The starting design is a nanobody that sits against the strands and a neighbouring helix of its target, the endoribonuclease YbeY from the Patescibacteria group.

Target sequence: MISIEVMNLTKQKIAEKDVMLTIKKIIKKLRQKKGFSFLKTVDLSIAFIGEGEMKKINKKYRKINKPTDELSFLLSKTKTKLSGEILLCPTIINQKNYSLLTTHYSLKLNYLLAHAFLHLCGFDHKTNKQYKVMEKIAKKLY

Starting nanobody sequence: DVQLQESGGGLVQAGGSLRLSCAASGSIFDFVMLGWWRQAPGKEREFVARIIGDTLIRLADSVKGRFTISIDSAENTLALQMNRLKPEDTAVYYCFAERGEQYWGQGTQVTVSS

Co-folded model of the target and the binder:
């Protein structure tokens, strides 16, 4: 079972339905891969927050007094269930270049959703295997 | 270094209420996330409620409308108000705090009789 809650706590317009569809697609693709049995049940919250709130949270979490584009928090990971939180700052996402050939906000957001979710799954981007899995999924979203 | 101590557990009849408290060494406001998890016999530990950044509240679907999570700044505690308790809420309840590292309390038993 995949349970996703998407919340927009900003005054910016967010295509919440598209975010929901994208993250469900990412999860379903990962479920088909070896080593992802913990995605049998997924409970995920995605919240868009402003720069000020992101800055406060990032200061507490990373000791960095600056907003960031994304923060993720693992709530639970068992053999069959993953539960977590993704916080996104649309203003910072719009400002950053992710080495993409486009400045389209939706493509930057899709890349970041894949990245954030793989972090929740416990992926360290320093291994080639984990990097290849994330890159493969991200390519299918562009 | 960080110590979390739960209190307020006990035995209650179905439909009753309990209030759990979690005291932290140091300021409760130094943590990025505060919350409650629970573990019933023979089951995995499961999410109940959390606060991120002192303002972003989330409750598990099974407890929405019945439980309330809050910070009591005067007492320097995290609280969980549990109303309309059901036998299915029977578990050991753990306080959780995170500020780069994760900290767990020792747990408090909540038993809801039918």
């Amino acid at each position: 079972m995949i349970s996703i809650e998407v919340m927009n706590l900003t005054k910016q317009k967010i295509a919440e339905k598209d975010v929901m569809l994208t993250i469900k697609k990412i999860i379903k693709k990962l479920r088909q891969k070896k080593g992802f049995s913990f995605l049998k049940t997924v409970d995920l919250s995605i919240a868009f927050i402003g720069e000020g709130e992101m800055k406060k949270i990032n200061k507490k979490y990373r000791k960095i007094n600056k907003p960031t584009d994304e923060l993720s928090f693992l709530l639970s990971k068992t053999k069959t269930k993953l539960s977590g939180e993704i916080l996104l700052c649309p203003t910072i996402i719009n400002q950053k270049n992710y080495s993409l050939l486009t400045t389209h906000y939706s493509l930057k957001l899709n890349y970041l959703l894949a990245h954030a979710f793989l972090h929740l799954c416990g992926f360290d981007h320093k291994t080639n295997k984990q990097y290849k899995v994330m890159e493969k999924i991200a390519k299918k979203l562009y | 270094d960080v110590q979390l101590q739960e209190s307020g557990g006990g035995l209650v009849q179905a439909g009753g209420s309990l209030r759990l408290s979690c005291a932290a060494s140091g300021s409760i406001f130094d943590f990025v996330m505060l919350g409650w998890w629970r573990q019933a016999p023979g089951k995995e530990r499961e999410f109940v409620a959390r606060i991120i950044g002192d303002t972003l509240i989330r409750l598990a679907d099974s407890v929405k409308g019945r439980f309330t999570i809050s910070i009591d700044s005067a007492e320097n505690t995290l609280a969980l108000q549990m109303n309309r308790l059901k036998p299915e809420d029977t578990a050991v309840y753990y306080c959780f705090a995170e500020r780069g590292e994760q900290y767990w309390g020792q747990g408090t038993q909540v038993t809801v009789s039918s």

Numbering runs sequentially along each chain, with no antibody scheme. All structures here are modelled, so every effect on binding is a prediction rather than a measurement.

In the binder's CDR1, Val32 and Met33 rest on a largely hydrophobic target patch that includes Tyr61, Phe73 and Leu75. CDR2 supplies salt bridges: Arg50 to target Glu85, Asp54 to target Lys60, and Arg58 to target Asp43 and Glu85. Framework residues Trp37 and Phe47 also lean on target Leu75. Each variant is made from, and compared with, the best design so far, called the baseline. Replacements are always in the binder.

What does Phe29→Glu/Met33→Asp do in CDR1, where Phe29 has a backbone hydrogen bond with target Lys60 and Met33 lies against target Phe73 and Leu75?

The variant is a far poorer predicted binder, and no reliable pose emerges. The likeliest cause is the cost of burying a carboxylate against hydrophobic side chains at position 33, though the replacements are not separated here.

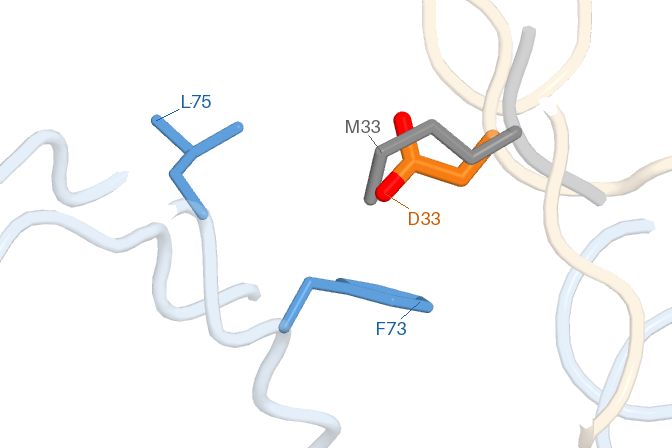
Met33→Asp beside target Phe73 and Leu75, with the old side chain gray, the new one orange and target residues blue. Throughout, dashed lines are the polar contacts of just the one model drawn; a bond that most other predictions lack is treated as absent in the text.

How does Phe29→Ser fare alone, given that backbone hydrogen bond with target Lys60?

Predicted binding is about the same, and the starting design remains the baseline. Serine keeps the backbone bond, which suggests that the aromatic ring contributes little.

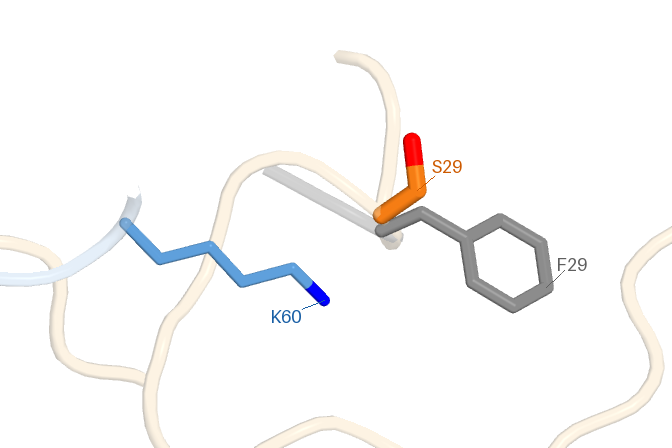
Phe29→Ser with target Lys60.

In CDR2, Asp54 pairs with target Lys60, while Arg58 pairs with target Asp43 and Glu85 and touches Ser45. What follows from Asp54→Arg/Arg58→Lys?

The result is a much poorer predicted binder that cannot be placed with confidence. Arginine at 54 may repel target Lys60, and lysine at 58 lacks arginine's broad hydrogen-bonding group. Either could contribute.

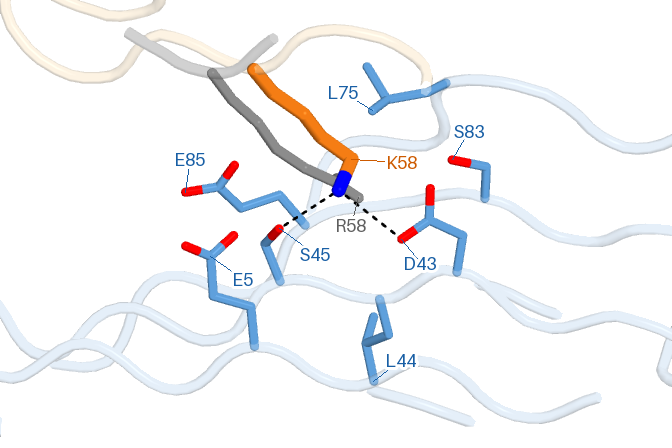
Arg58→Lys among target residues including Asp43, Ser45 and Glu85.

What about Ile52→Ser/Arg58→Pro, which replaces the same arginine along with a CDR2 isoleucine resting on target Ile57, Phe73 and Glu85?

This too is a far poorer predicted binder, with no dependable pose. Serine offers little nonpolar surface, and proline cannot form salt bridges and may distort the backbone, so there are several plausible causes.

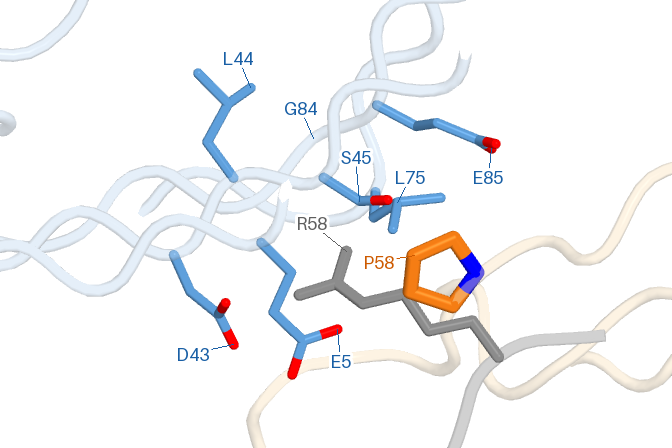
Arg58→Pro near target Asp43, Ser45 and Glu85.

Arg50 in CDR2 lies against target Glu85 and forms a salt bridge with it. What is the effect of Arg50→Tyr?

The variant is a better predicted binder and becomes the baseline. Tyr50 hydrogen bonds to target Glu85 and packs against Leu75, so tyrosine seems to suit this boundary between polar and hydrophobic surface. Other contacts shift too. Binder Arg58 trades target Asp43 for Glu5 and gains Met7, binder Leu56 moves from target Leu87 to Leu9, and binder Phe47 leaves target Leu75.

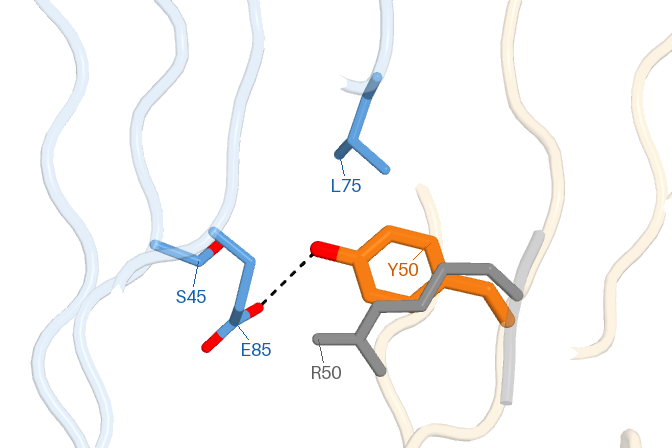
Arg50→Tyr with target Ser45, Leu75 and Glu85.

Binder Val32 now nestles among target Ile57, Lys60, Tyr61 and Phe73, and binder Asp54 still pairs with that lysine. How does Val32→Glu/Asp54→Trp compare?

It is a much poorer predicted binder, and its placement is uncertain. A charge probably fits badly in valine's mostly nonpolar niche, although bulky tryptophan at 54 could share the blame.

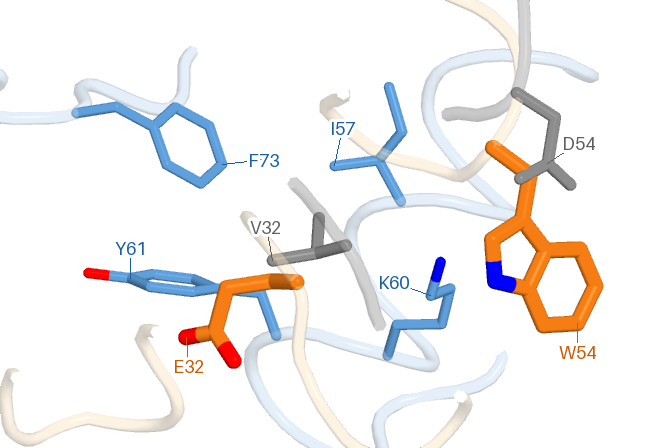
Val32→Glu/Asp54→Trp with target Ile57, Lys60, Tyr61 and Phe73.

In CDR3, Glu98 only grazes target Tyr61, and Arg99 hardly reaches target Lys60. What comes of Glu98→Met/Arg99→Leu?

A better predicted binder results, and both replacements are carried forward. Met98 settles against target Phe73, while Leu99 just brushes target Lys60 and Tyr61. Binder Gln102 gains hydrogen bonds to the backbone of target Leu74 and Leu75, although packing is lost between binder Trp37 and target Leu75, and between binder Arg58 and target Glu85. Covering the aromatic patch may help, as may removing a positive charge near the target lysine, but neither is tested alone.

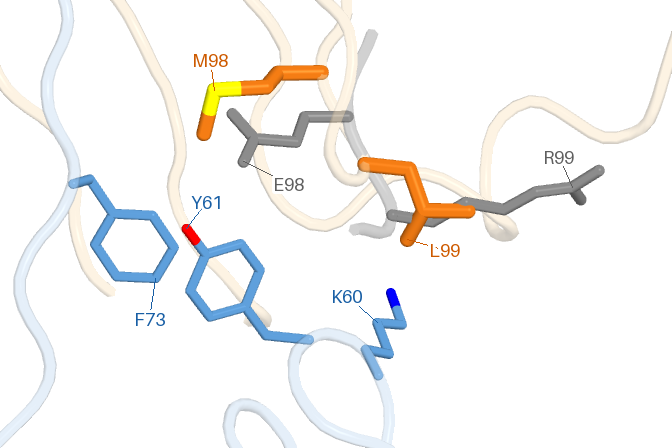
Glu98→Met/Arg99→Leu facing target Lys60, Tyr61 and Phe73.

What happens with Tyr50→Lys/Gly53→Tyr in CDR2, where Tyr50 contacts target Leu75 and Glu85, and Gly53 skims target Glu53 and Ile57?

The pair makes a far poorer predicted binder, despite several new contacts. Lys50 forms a salt bridge with target Glu85, and Tyr53 lies on the target helix at Lys56, Ile57 and Lys60. Position 50 no longer packs against target Leu75, however. As with the original arginine, a salt bridge seems no substitute for tyrosine, though added bulk at 53 may also cost something.

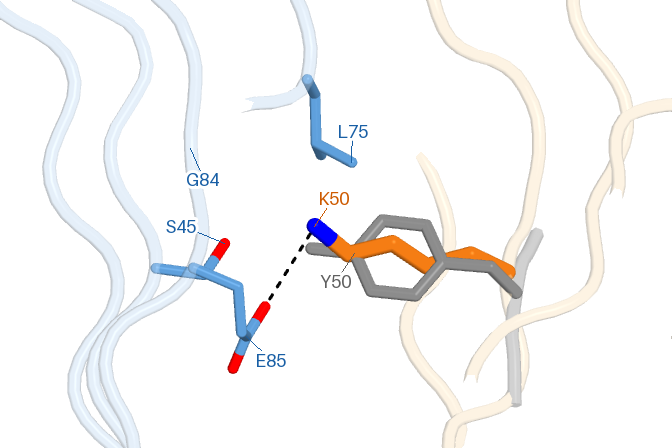
Tyr50→Lys near target Ser45, Leu75 and Glu85.

Where does Gly53→Lys/Met98→Tyr lead, changing that same glycine and the methionine on target Phe73?

It gives a much poorer predicted binder with no trustworthy pose. Lysine may be unwelcome beside the lysines of the target helix, or a rigid ring may not fit where flexible methionine does.

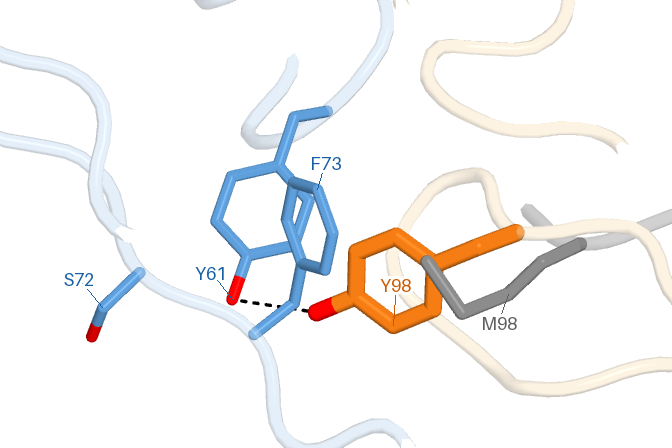
Met98→Tyr with target Tyr61, Ser72 and Phe73.

Binder Ile52 rests on target Ile57 and Glu85, and binder Thr55 makes only glancing contact with target Glu53. What does Ile52→Val/Thr55→Asn do?

The variant is a comparable predicted binder, so the baseline stays. Val52 keeps target Glu85 but loses Ile57, and Asn55 remains peripheral. Binder Arg58 regains target Asp43 while giving up Met7, the Ile46 backbone and its Glu85 salt bridge. The contacts do not clearly explain why these losses cost so little.

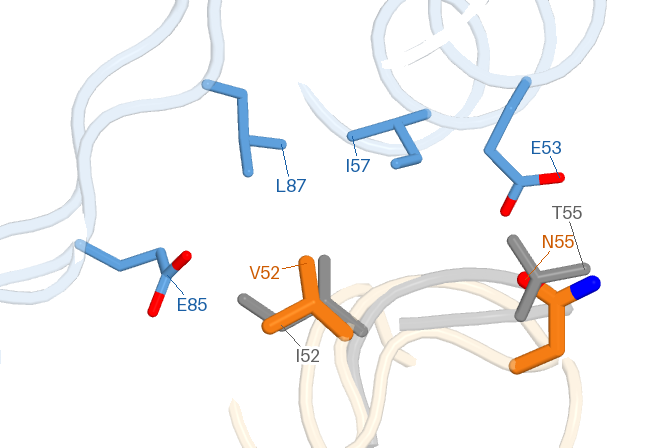
Ile52→Val/Thr55→Asn with target Glu53, Ile57, Glu85 and Leu87.

The binder's own Ile57 scarcely meets target Met7. Its neighbour Arg58 pairs with target Glu5 and Glu85, lies against Met7 and Ser45, and hydrogen bonds to the Ile46 backbone. How does Ile57→Trp/Arg58→His turn out?

It is a far poorer predicted binder, lacking a credible pose. Histidine is shorter than arginine and mostly neutral, so it probably cannot span the two glutamates. An effect of the tryptophan cannot be excluded.

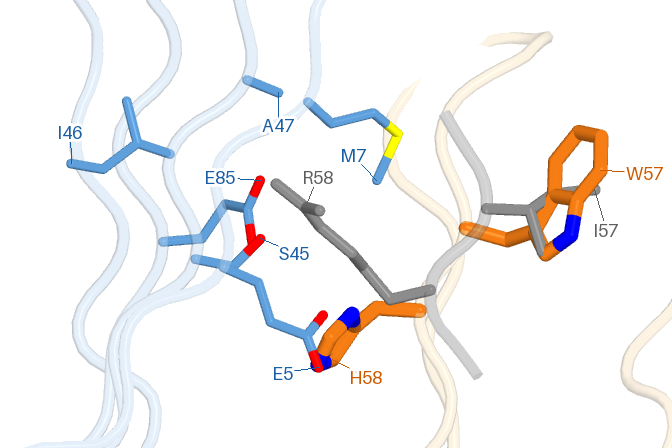
Ile57→Trp/Arg58→His near target Glu5, Met7, Ser45, Ile46 and Glu85.

What of Met33→Ile/Leu56→Ile, given that Met33 touches target Phe73 and Leu75, and Leu56 in CDR2 touches target Leu9 and Ala47?

Together they make a better predicted binder, which becomes the baseline. Ile33 retains only target Phe73, while Ile56 fits among target Leu9, Ile49 and Leu87. Binder Thr55 now packs against target Glu53, and binder Ile52 loses target Ile57. A closer fit to the aliphatic cluster around position 56 is a plausible reason, but the credit belongs to the pair.

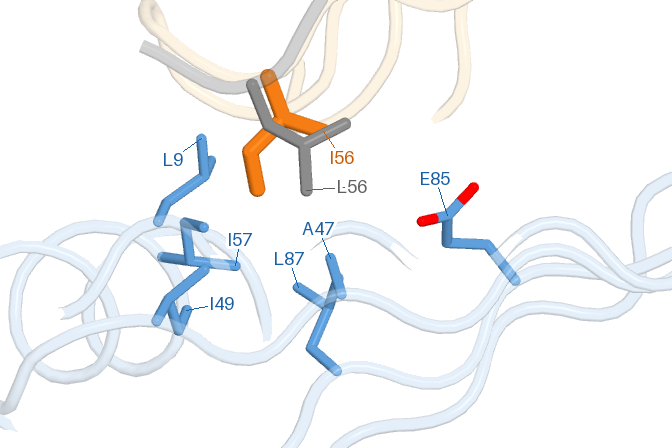
Leu56→Ile among target residues including Leu9, Ala47, Ile49 and Leu87.

With Ile33 on target Phe73 and Ile56 in that cluster, what does Ile33→Thr/Ile56→Leu bring?

The variant is a much poorer predicted binder and has no reliable placement. Earlier baselines tolerate leucine at 56, so suspicion falls mainly on threonine, which would bring a hydroxyl and less nonpolar surface to the target's ring.

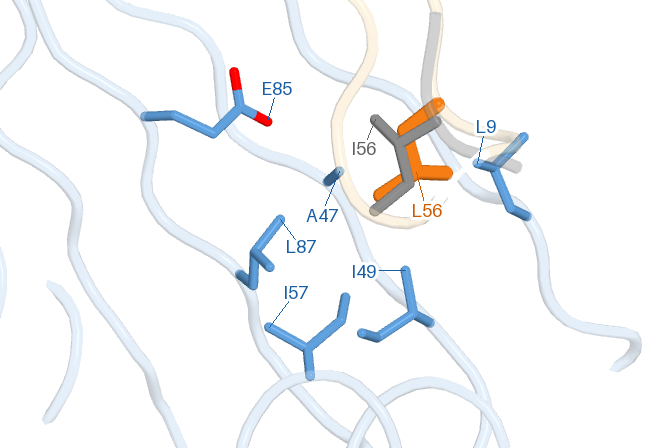
Ile56→Leu near target Leu9, Ala47, Ile49 and Leu87.

What is the effect of Arg58→Gly alone, at the position contacting target Glu5, Met7, Ser45, Ile46 and Glu85?

This single replacement yields a far poorer predicted binder, without a convincing pose. Glycine has no side chain to maintain the network and may also loosen the backbone. The result points to Arg58 as an anchor.

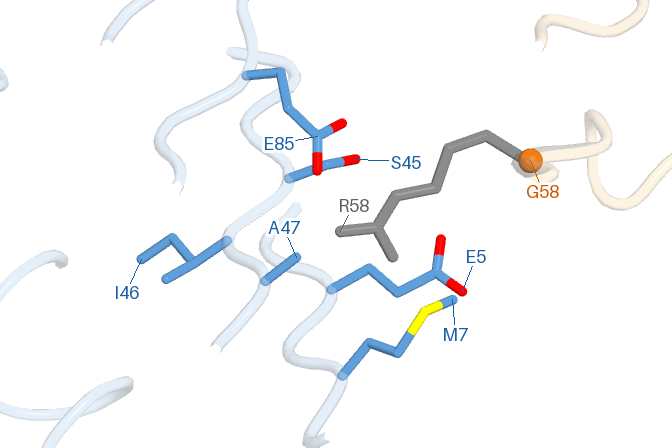
Arg58→Gly, laid onto the earlier design's pose, near target Glu5, Met7, Ser45, Ile46 and Glu85.

How does Ile57→Leu fare next door, where the binder only brushes target Met7?

It is neither a better nor a poorer predicted binder, and it is not kept. Leucine makes the same marginal contact, as might be expected of a similar side chain at the edge of the interface.

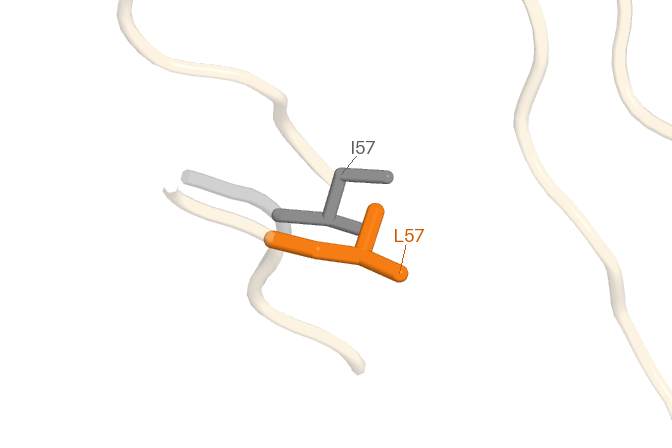
Ile57→Leu, with no target residue close enough to be drawn.

What results from Phe29→Met/Arg58→Lys, where Phe29 has its backbone bond with target Lys60 and Arg58 its network across the target strands?

The variant is a poorer predicted binder, though the drop is smaller than with glycine at 58. Met29 preserves the backbone bond. Lys58 keeps target Glu5 and Ser45 but loses Glu85, Met7 and the Ile46 backbone. Since position 29 tolerates serine, lysine is the likelier cause, and positive charge alone appears to do only part of arginine's job.

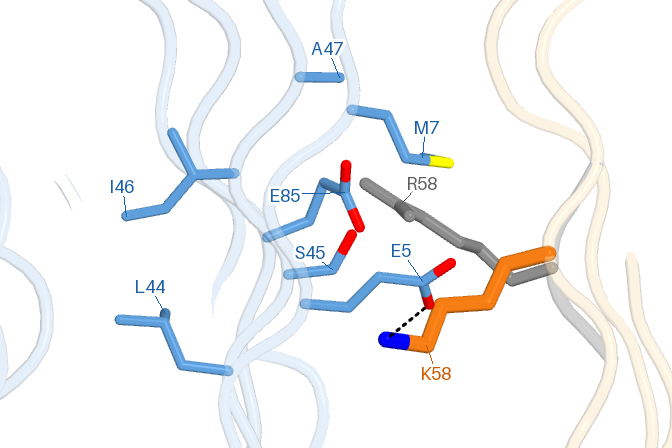
Arg58→Lys near target Glu5, Met7, Ser45, Ile46 and Glu85.

In this baseline, binder Asp54 sits near the like charge of target Glu53, on which binder Thr55 rests. What does Asp54→Glu/Thr55→Asn change?

Predicted binding is essentially level, and the baseline holds. Glu54 forms a salt bridge with target Lys56, and Asn55 packs against target Glu53 and adds a backbone hydrogen bond with it. These polar contacts may do little more than replace interactions with water.

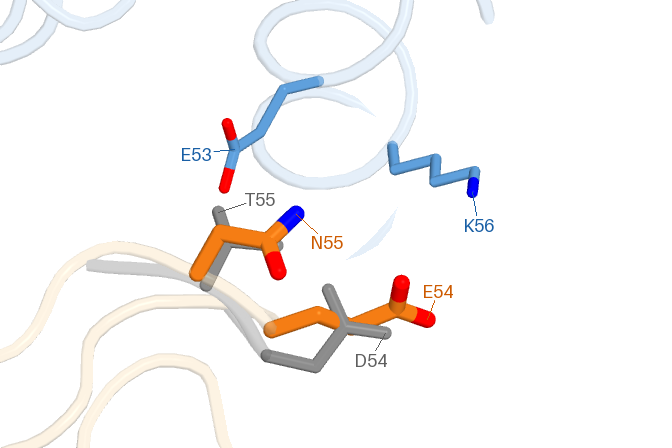
Asp54→Glu/Thr55→Asn with target Glu53 and Lys56.

And Asp54→Ser, which puts a neutral side chain in place of the acid near target Glu53?

It is a similar predicted binder and is not adopted. Ser54 hydrogen bonds to target Glu53, including through the backbone. The lack of gain suggests that the nearby like charges impose little penalty.

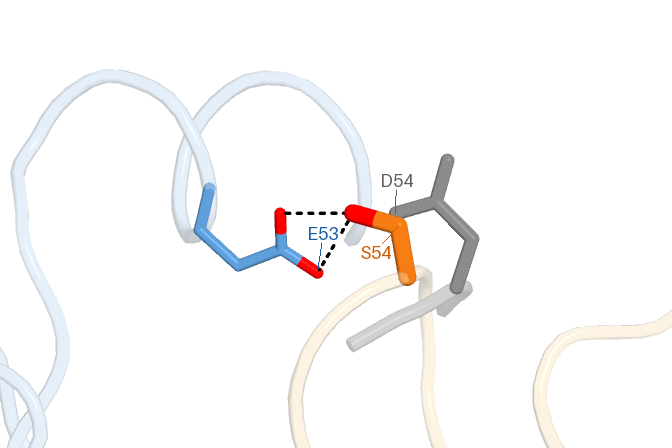
Asp54→Ser with target Glu53.

The best design overall carries Met33→Ile/Arg50→Tyr/Leu56→Ile/Glu98→Met/Arg99→Leu. It is a far better predicted binder than the starting design, and its interface is modelled with confidence.

Final nanobody sequence: DVQLQESGGGLVQAGGSLRLSCAASGSIFDFVILGWWRQAPGKEREFVAYIIGDTIIRLADSVKGRFTISIDSAENTLALQMNRLKPEDTAVYYCFAMLGEQYWGQGTQVTVSS

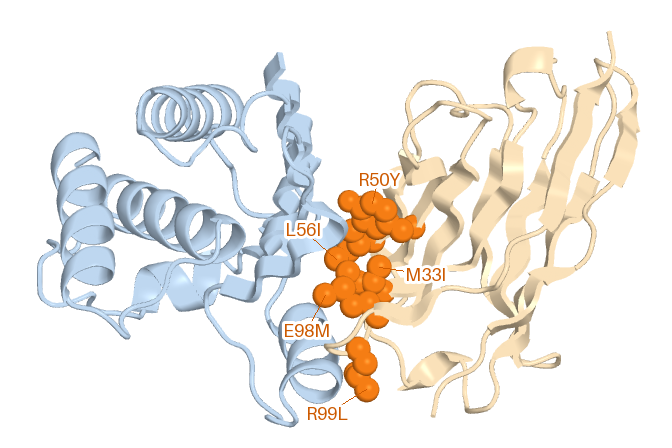
The whole final complex, with the target pale blue, the binder pale orange and the side chains that differ from the start as orange spheres.

Against this target, the predictions favor hydrophobic packing around a few specific polar contacts. The clearest preferences, each shown by a single replacement, are arginine at binder position 58, spanning target Glu5 and Glu85, and tyrosine at 50, linking target Glu85 and Leu75. Paired replacements support nonpolar side chains of modest size elsewhere: binder Val32, Ile33 and Met98 around target Phe73, binder Ile56 against target Leu9, Ile49 and Leu87, and isoleucine or valine at binder position 52. Binder Gln102 adds hydrogen bonds to the target backbone.

The predictions disfavor replacing Arg58, even with lysine, and placing a positive side chain at 50. With less certainty, they argue against charged or polar side chains at 32 and 33 and large ones at 53 and 54. Binder positions 29, 54, 55 and 57 tolerate some smaller or similar residues, but extra polar contacts from 54 and 55 to the target helix bring no predicted gain.